The starting design is a nanobody that sits against a bacterial DUF4280 domain-containing protein, using all three CDRs and part of its framework to cover a surface made mostly of loops.

Target sequence: MSLAVVGETSVLQCSFGATPSPLIVLPDRTVMAESMLMGNILDFIPIANIEPFGMCRSKQNPAVRAAMAASGGAVQTAPCVPATVTPWISGALTVMVMGAPAIDQTAMLMCTWAGIIRIVEPGEFTVMVP

Starting binder sequence: QVQLVESGGGMVQPGGSLRLSCAASGFTGSDYSTHWVRRAPGKGPEWVSAINASGDSKYYADSVKGRFTISRDNAKNTLYLQMNSLKPEDTALYYCAKTVLYSGGGLIAKVYWGQGTQVTVSS

Predicted structure:
């Protein structure tokens, strides 16, 4: 049992990102927790759902490598452009939102540049999902 | 009191242009990003475009790339969407959405939505 993750008020953090960012859930659904739309594992689209995490420090990110090369190593970060190309991995396997599993507080999202995106705040505190 | 007010919608023929505005007021958190999202009749919402706080990163859905331009005027707290070469498929209610992040005693995010402005492209 863990808390459901909602749009509007949830907070995400990437392991290589300098700042947290909110999750955007588009209003294409009616399933809610505390009158806010519940997220599902398909809410992983760069920019549309997953906001940049400030500056990225992953050496697997080509933009970071380019910044390092251009600066002789003095700059070792670049602006995050989330490289999220697969759905969230969620612990909420049985609760469906728009035909896909809900995101719960234990969910993780992988970035191609090796970042792990995790739920820092689920955005609501009353709805548990098995 | 937080407000997002869209304007600039209307009726236009295919191939025409419109400029949408989204005026923001009452925000106290760190400005993160602002988005345009549209909802066609009988369809779900479609993300259209986004711009970051400084205005130097702009993003577009493939369906509008090359035709729409997002911009912002930070002195006026206003977001713009210049829509050129409009098609009947662009007919929708257009919303702006603003994301903010508060970092007082904990991390608090918020996404605010406007009421929308109607764009109708009819042949």
């Amino acid at each position: 049992m863990s808390l459901a993750v909602v749009g509007e008020t949830s907070v995400l953090q990437c392991s290589f990102g300098a700042t947290p960012s909110p999750l955007i859930v588009l209003p294409d659904r009616t399933v809610m927790a505390e009158s806010m739309l519940m997220g599902n594992i398909l809410d992983f689209i760069p920019i549309a759902n997953i906001e940049p995490f400030g500056m990225c420090r992953s050496k697997q990110n080509p933009a970071v490598r380019a910044a390092m090369a251009a600066s002789g190593g003095a700059v070792q970060t670049a602006p995050c452009v989330p490289a999220t190309v697969t759905p969230w991995i969620s612990g909420a396997l049985t609760v469906m939102v728009m035909g896909a599993p809900a995101i719960d507080q234990t969910a993780m999202l992988m970035c191609t540049w090796a970042g792990i995106i995790r739920i820092v705040e689920p955005g609501e505190f009353t709805v548990m999902v098995p | 009191q937080v407000q997002l007010v869209e304007s600039g919608g209307g009726m236009v023929q295919p191939g025409g242009s419109l400029r949408l505005s989204c005026a923001a007021s009452g925000f106290t958190g760190s400005d993160y990003s602002t988005h345009w999202v549209r909802r066609a009749p009988g369809k779900g919402p479609e993300w259209v475009s986004a711009i970051n706080a400084s205005g130097d990163s702009k993003y577009y859905a493939d369906s509008v790339k090359g035709r729409f331009t997002i911009s912002r005027d930070n002195a006026k707290n206003t977001l713009y969407l210049q829509m050129n070469s409009l098609k009947p498929e662009d007919t929708a209610l257009y919303y702006c959405a603003k994301t903010v992040l508060y970092s007082g005693g904990g991390l608090i995010a918020k996404v605010y939505w406007g009421q929308g402005t109607q764009v109708t492209v009819s042949s």

Residues are numbered sequentially along each chain, not by an antibody scheme. Binder Ser33, His35 and Thr99 hydrogen-bond to target Glu51, CDR3 lies along target Glu8, Val11, Pro20 and Pro22, and the framework covers target Leu26, Pro27 and Ile47. All structures and binding outcomes here are computational estimates, with nothing measured.

## Candidate 1

Q: Binder Lys110, in CDR3, makes a salt bridge and a backbone hydrogen bond with target Glu8. What does K110R do?

A: It is predicted to be harmless, but is not kept. Arginine retains the backbone bond and trades the salt bridge for packing against target Thr9, apparently an even exchange.

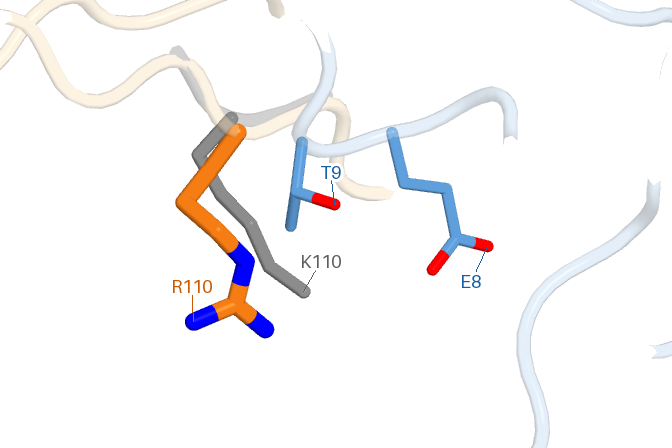
K110R beside target Glu8 and Thr9, with the old side chain gray, the new one orange and target residues blue. Dashes in these pictures mark polar contacts in a single prediction; some don't hold up in repeat predictions, and the text doesn't count them.

## Candidate 2

Q: Binder Thr99, in CDR3, touches target Pro22 and Ile24 and hydrogen-bonds to Glu51. How does T99V fare?

A: Computed binding goes down sharply, and the binder cannot be placed reliably. Valine has nearly threonine's shape but no hydroxyl, so the lost bond is the likely cause.

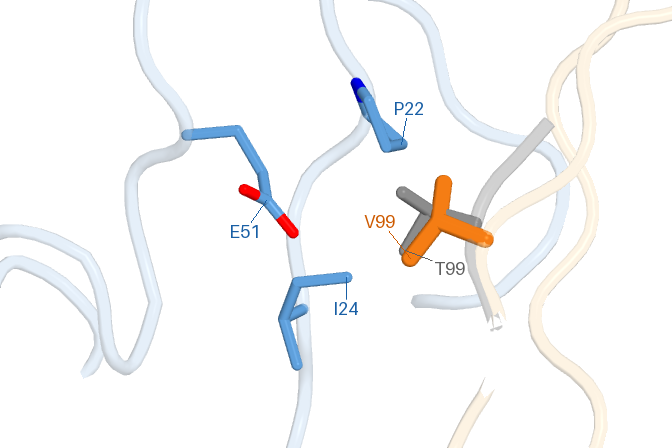
T99V with target Pro22, Ile24 and Glu51.

## Candidate 3

Q: Binder Leu107, in CDR3, rests against target Val11 and Pro20. What follows from L107Y?

A: Predicted affinity hardly moves, and the starting design stays. Tyrosine covers the same residues, suggesting that either side chain suits this nonpolar patch.

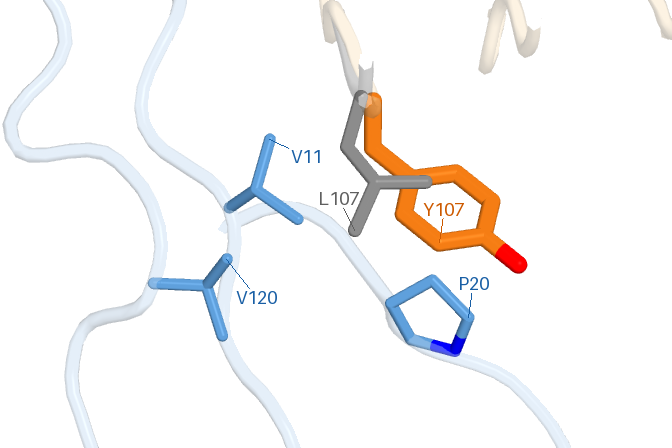
L107Y with target Val11, Pro20 and Val120.

## Candidate 4

Q: Binder Tyr32, in CDR1, hydrogen-bonds to the target backbone at Pro20 and Pro52, while binder Ala109 touches target Thr9 and Pro22. What happens when both change alongside two earlier substitutions, in Y32L+L107Y+A109I+K110R?

A: Predicted affinity increases, making this the best design so far. Binder Ile109 spans target Val11 and Pro20 through Pro22, and binder Tyr107 adds target Val120. Meanwhile, binder Leu32 only grazes the target, and Arg110 loses its bonds to target Glu8. Broader nonpolar packing may outweigh these losses, but no single substitution can be credited.

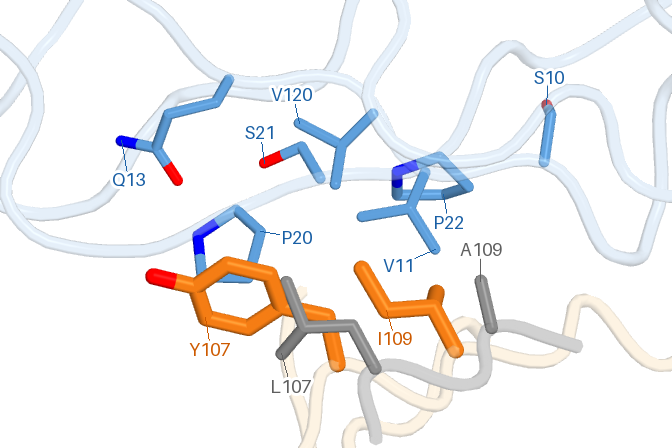
A109I and L107Y with target Val11, Pro20, Pro22 and Val120.

## Candidate 5

Q: Binder Tyr59, in CDR2, leans on target Ile47, and binder Thr99 still bonds to target Glu51. What is the effect of Y59W+T99D?

A: The pair is predicted to be very harmful, leaving no dependable model of the complex. Aspartate would probably repel the negatively charged glutamate, though tryptophan's bulk may also contribute.

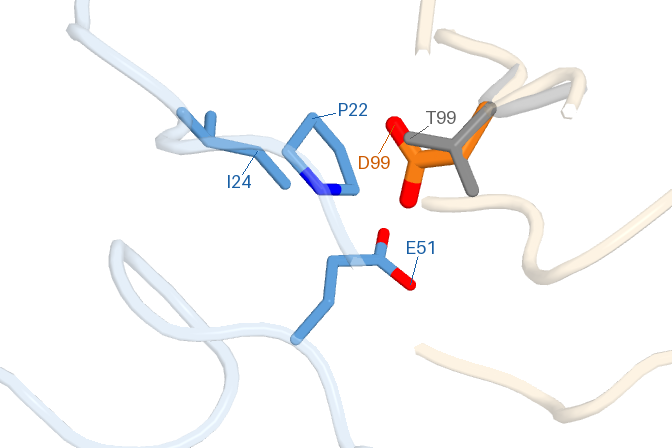
T99D with target Pro22, Ile24 and Glu51.

## Candidate 6

Q: Binder Ala50, in CDR2, just brushes target Ile47. How does A50T compare?

A: The predicted effect is negative. Threonine packs against target Ile47, but binder His35 loses target Ile24 and Ile47 while gaining packing against Glu51. The branched side chain may crowd the histidine.

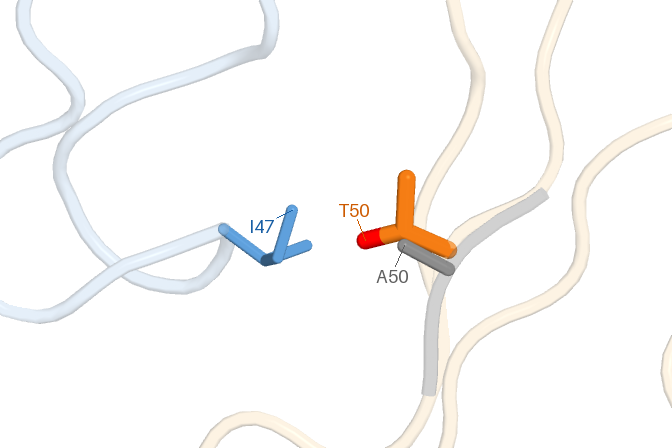
A50T beside target Ile47.

## Candidate 7

Q: Binder Ser33, in CDR1, hydrogen-bonds to target Glu51, and binder Tyr59 contacts target Ile47. What does S33G+Y59G do?

A: It is predicted to impair binding severely, and no trustworthy pose emerges. Glycine removes both side chains and may loosen both loops, but each substitution's share is unknown.

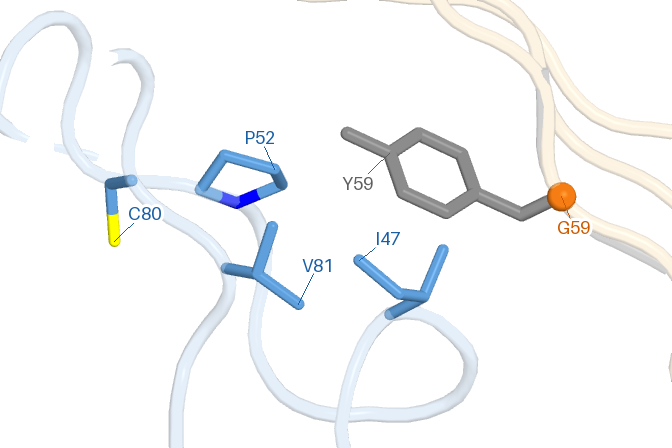
Y59G with target Ile47, Pro52, Cys80 and Val81.

## Candidate 8

Q: Binder Ser33 bonds to target Glu51, and binder Ala50 grazes target Ile47. In CDR3, Ile108 has no steady partner, while Ile109 covers target Val11 and Pro20 through Pro22. What comes of S33A+A50T+I108G+I109V?

A: Predicted affinity decreases greatly, and the binder's placement is uncertain. A50T is already unfavorable alone; a missing hydroxyl and a smaller, more flexible CDR3 surface could add to the cost.

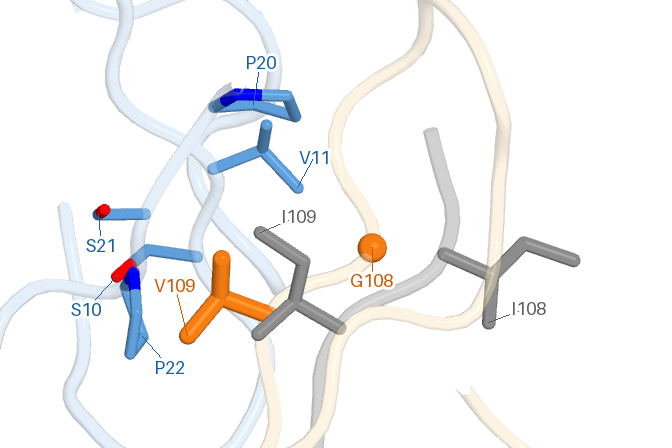
I109V and I108G with target Val11, Pro20, Ser21 and Pro22.

## Candidate 9

Q: Binder Leu32 lightly contacts target Pro20 through Pro22 and Glu51, while binder Tyr59 rests on target Ile47. How does L32H+Y59M fare?

A: Computed binding goes down steeply, with no reliable pose to inspect. Flexible methionine may replace the aromatic ring poorly, or histidine may fit badly in CDR1. The pair cannot distinguish these explanations.

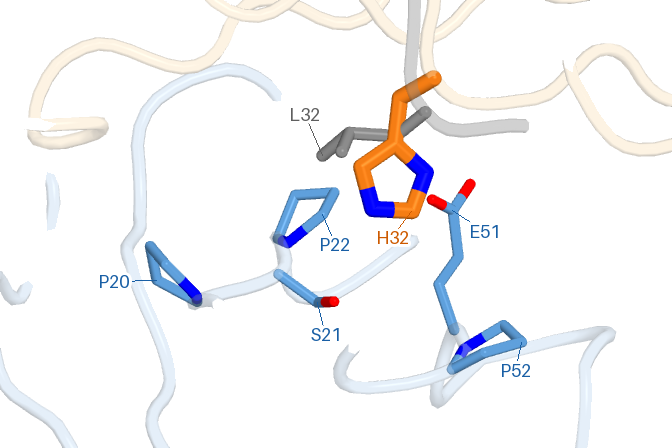
L32H with target Pro20, Ser21, Pro22, Glu51 and Pro52.

## Candidate 10

Q: Binder Thr99 packs against target Pro22 and Glu51, hydrogen-bonding to the latter. What does T99S change?

A: It is predicted to be helpful and joins the best design so far. Serine keeps the hydrogen bond, binder Ser33 and His35 gain packing against target Glu51, and binder Val111 replaces His35 against target Ile24. Dropping a methyl while keeping the hydroxyl plausibly lets the polar cluster settle closer.

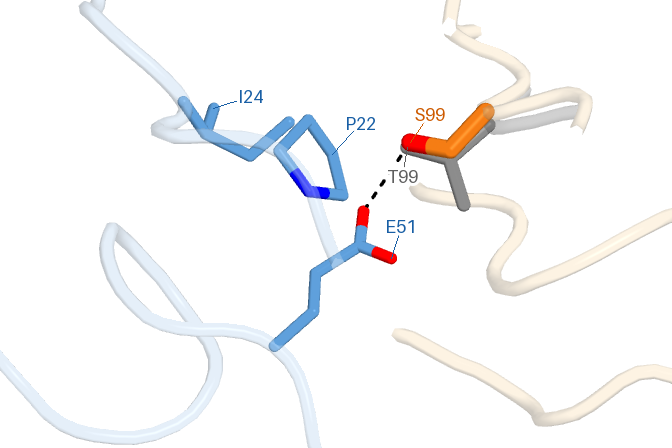
T99S with target Pro22, Ile24 and Glu51.

## Candidate 11

Q: Binder His35, in CDR1, lies against target Glu51 and hydrogen-bonds to it. What is the effect of H35K?

A: The predicted effect is strongly negative. Lysine forms a salt bridge with target Glu51 and touches Ala48, but the pose shifts, and binder Trp47 and Tyr59 both lose target Ile47. The longer side chain seems to make its charge pair at the expense of the surrounding fit.

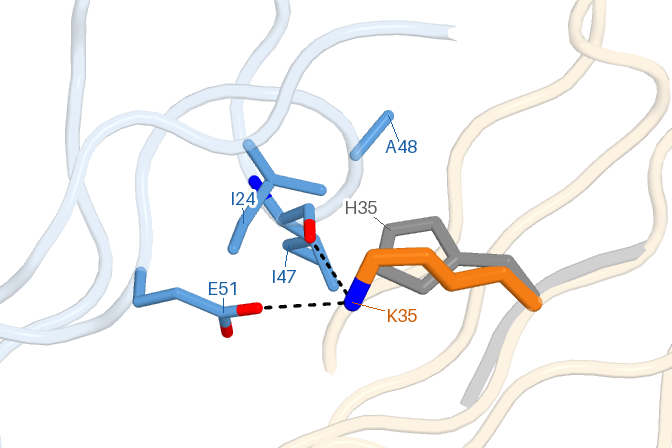
H35K with target Ile24, Ile47, Ala48 and Glu51.

## Candidate 12

Q: Binder Ile109 lies across target Val11, Pro20, Ser21 and Pro22. How does I109L compare?

A: Predicted affinity decreases sharply. Leucine touches the same residues, and the only loss is binder Ser33's packing against target Glu51. The contacts do not explain so large a drop.

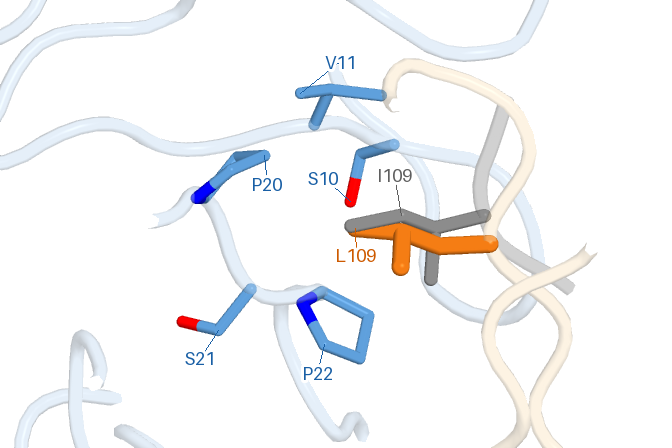
I109L with target Val11, Pro20, Ser21 and Pro22.

## Candidate 13

Q: Binder Tyr107 touches target Pro20. Binder Val111, also in CDR3, shares a backbone hydrogen bond with target Glu8 and nestles against Pro22 and Ile24. What follows from Y107I+V111W?

A: The pair is predicted to impair binding greatly, and no convincing complex forms in the model. Tryptophan is probably too large for valine's space, although Y107I may share the responsibility.

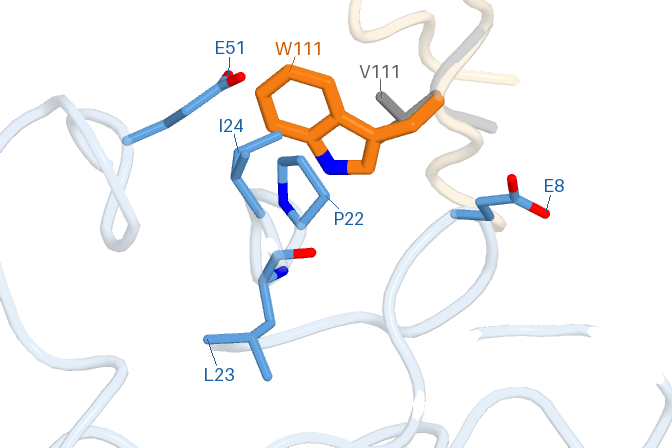
V111W with target Glu8, Pro22, Leu23, Ile24 and Glu51.

## Candidate 14

Q: Binder Ser33 bonds to target Glu51, and binder Ile109 covers target Val11 and Pro20 through Pro22. What does S33I+I109Y do?

A: Computed binding stays about level, and neither substitution is kept. Binder Ile33 gives up the hydrogen bond but packs against target Glu51 and Pro52, while binder Tyr109 bonds to the target backbone at Pro20 and Ser21. These gains may offset the missing bond and lost packing elsewhere, including binder Val37 against target Leu26.

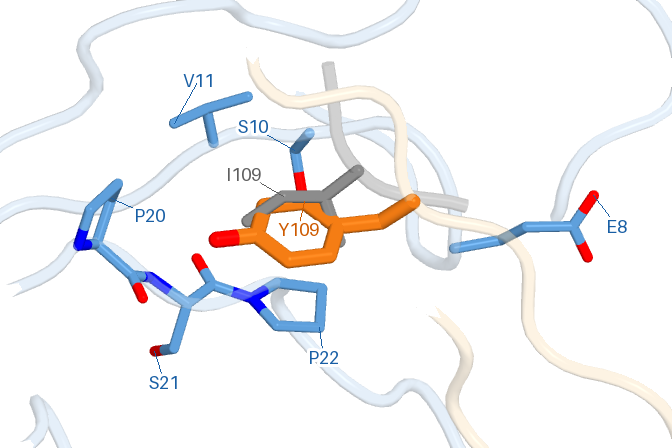
I109Y with target Val11, Pro20, Ser21 and Pro22.

## Candidate 15

Q: Binder Leu32 skims target Pro20 through Pro22 and Glu51, while binder Ile109 packs against that proline-rich stretch and target Val11. How does L32I+I109A fare?

A: Computed binding goes up, and both substitutions enter the best design so far. Binder Ile32 packs against target Ser21 and Glu51. Binder Ala109 keeps only target Pro22, but binder Leu101 regains target Pro20, and binder His35 regains target Ile24. The pair may let neighboring residues seat better, though neither change is tested alone.

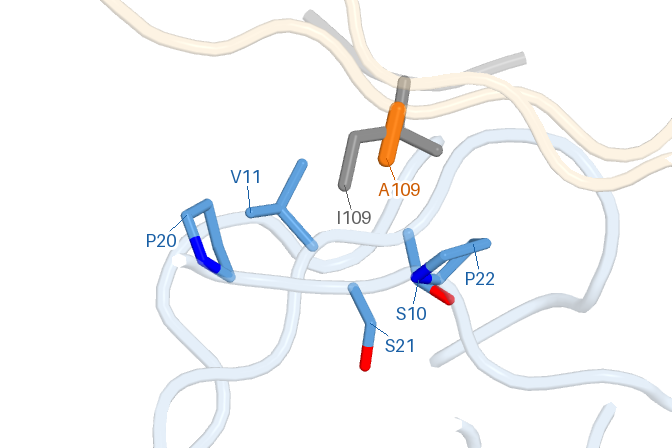
I109A with target Val11, Pro20, Ser21 and Pro22.

## Candidate 16

Q: Binder Ser33 hydrogen-bonds to target Glu51, and binder Ala50 scarcely reaches target Ile47. What comes of S33G+A50T?

A: The pair is predicted to be harmful and is not kept. Glycine loses the hydrogen bond, while threonine again contacts target Ile47 as binder His35 loses it. Since A50T is unfavorable alone, glycine's own cost is unclear.

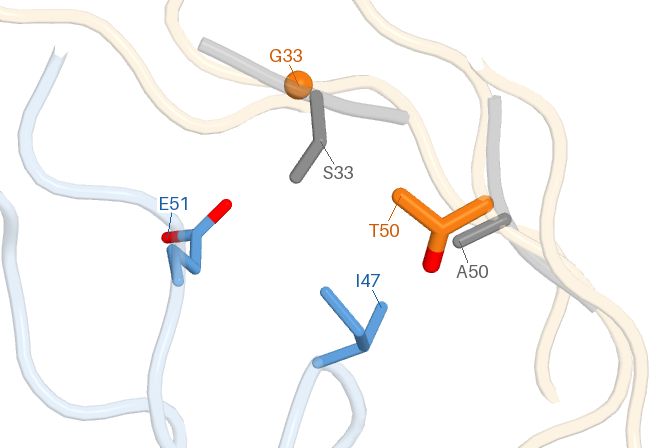
S33G and A50T with target Ile47 and Glu51.

## What the predictions favor

Candidate 15 is the best overall, with a confidently modelled interface and far better predicted binding than the start. Its net changes are Y32I+T99S+L107Y+K110R, with binder position 109 back at alanine.

Final binder sequence: QVQLVESGGGMVQPGGSLRLSCAASGFTGSDISTHWVRRAPGKGPEWVSAINASGDSKYYADSVKGRFTISRDNAKNTLYLQMNSLKPEDTALYYCAKSVLYSGGGYIARVYWGQGTQVTVSS

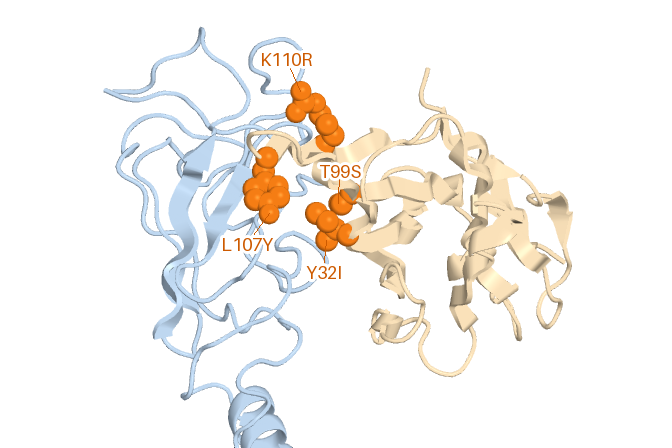
The whole final complex, with the target pale blue, the binder pale orange and side chains that differ from the start as orange spheres.

The predictions favor compact hydrogen-bonding side chains around target Glu51: binder Ser33, His35 and Ser99. Position 99 does best with a small hydroxyl-bearing residue, and position 35 prefers histidine to lysine. Position 33 is less strict, accepting isoleucine when paired with I109Y.

Mostly nonpolar packing surrounds this cluster. Binder Ile32 meets target Ser21 and Glu51, binder Leu101 and Tyr107 cover target Pro20, and binder Ala109 touches target Pro22. Binder Val111 fits against target Pro22 and Ile24 while its backbone bonds to Glu8. Binder Trp47 and Tyr59 hold target Ile47, and other framework residues cover target Leu26 through Asp28. Position 107 accepts leucine or tyrosine, and position 110 lysine or arginine.

In the binder, the predictions argue against valine at 99, lysine at 35, threonine at 50 and leucine at 109, a position that follows no simple size rule. Aspartate at 99, tryptophan at 111 and replacements for Tyr59 also look risky, although that evidence comes only from combined substitutions.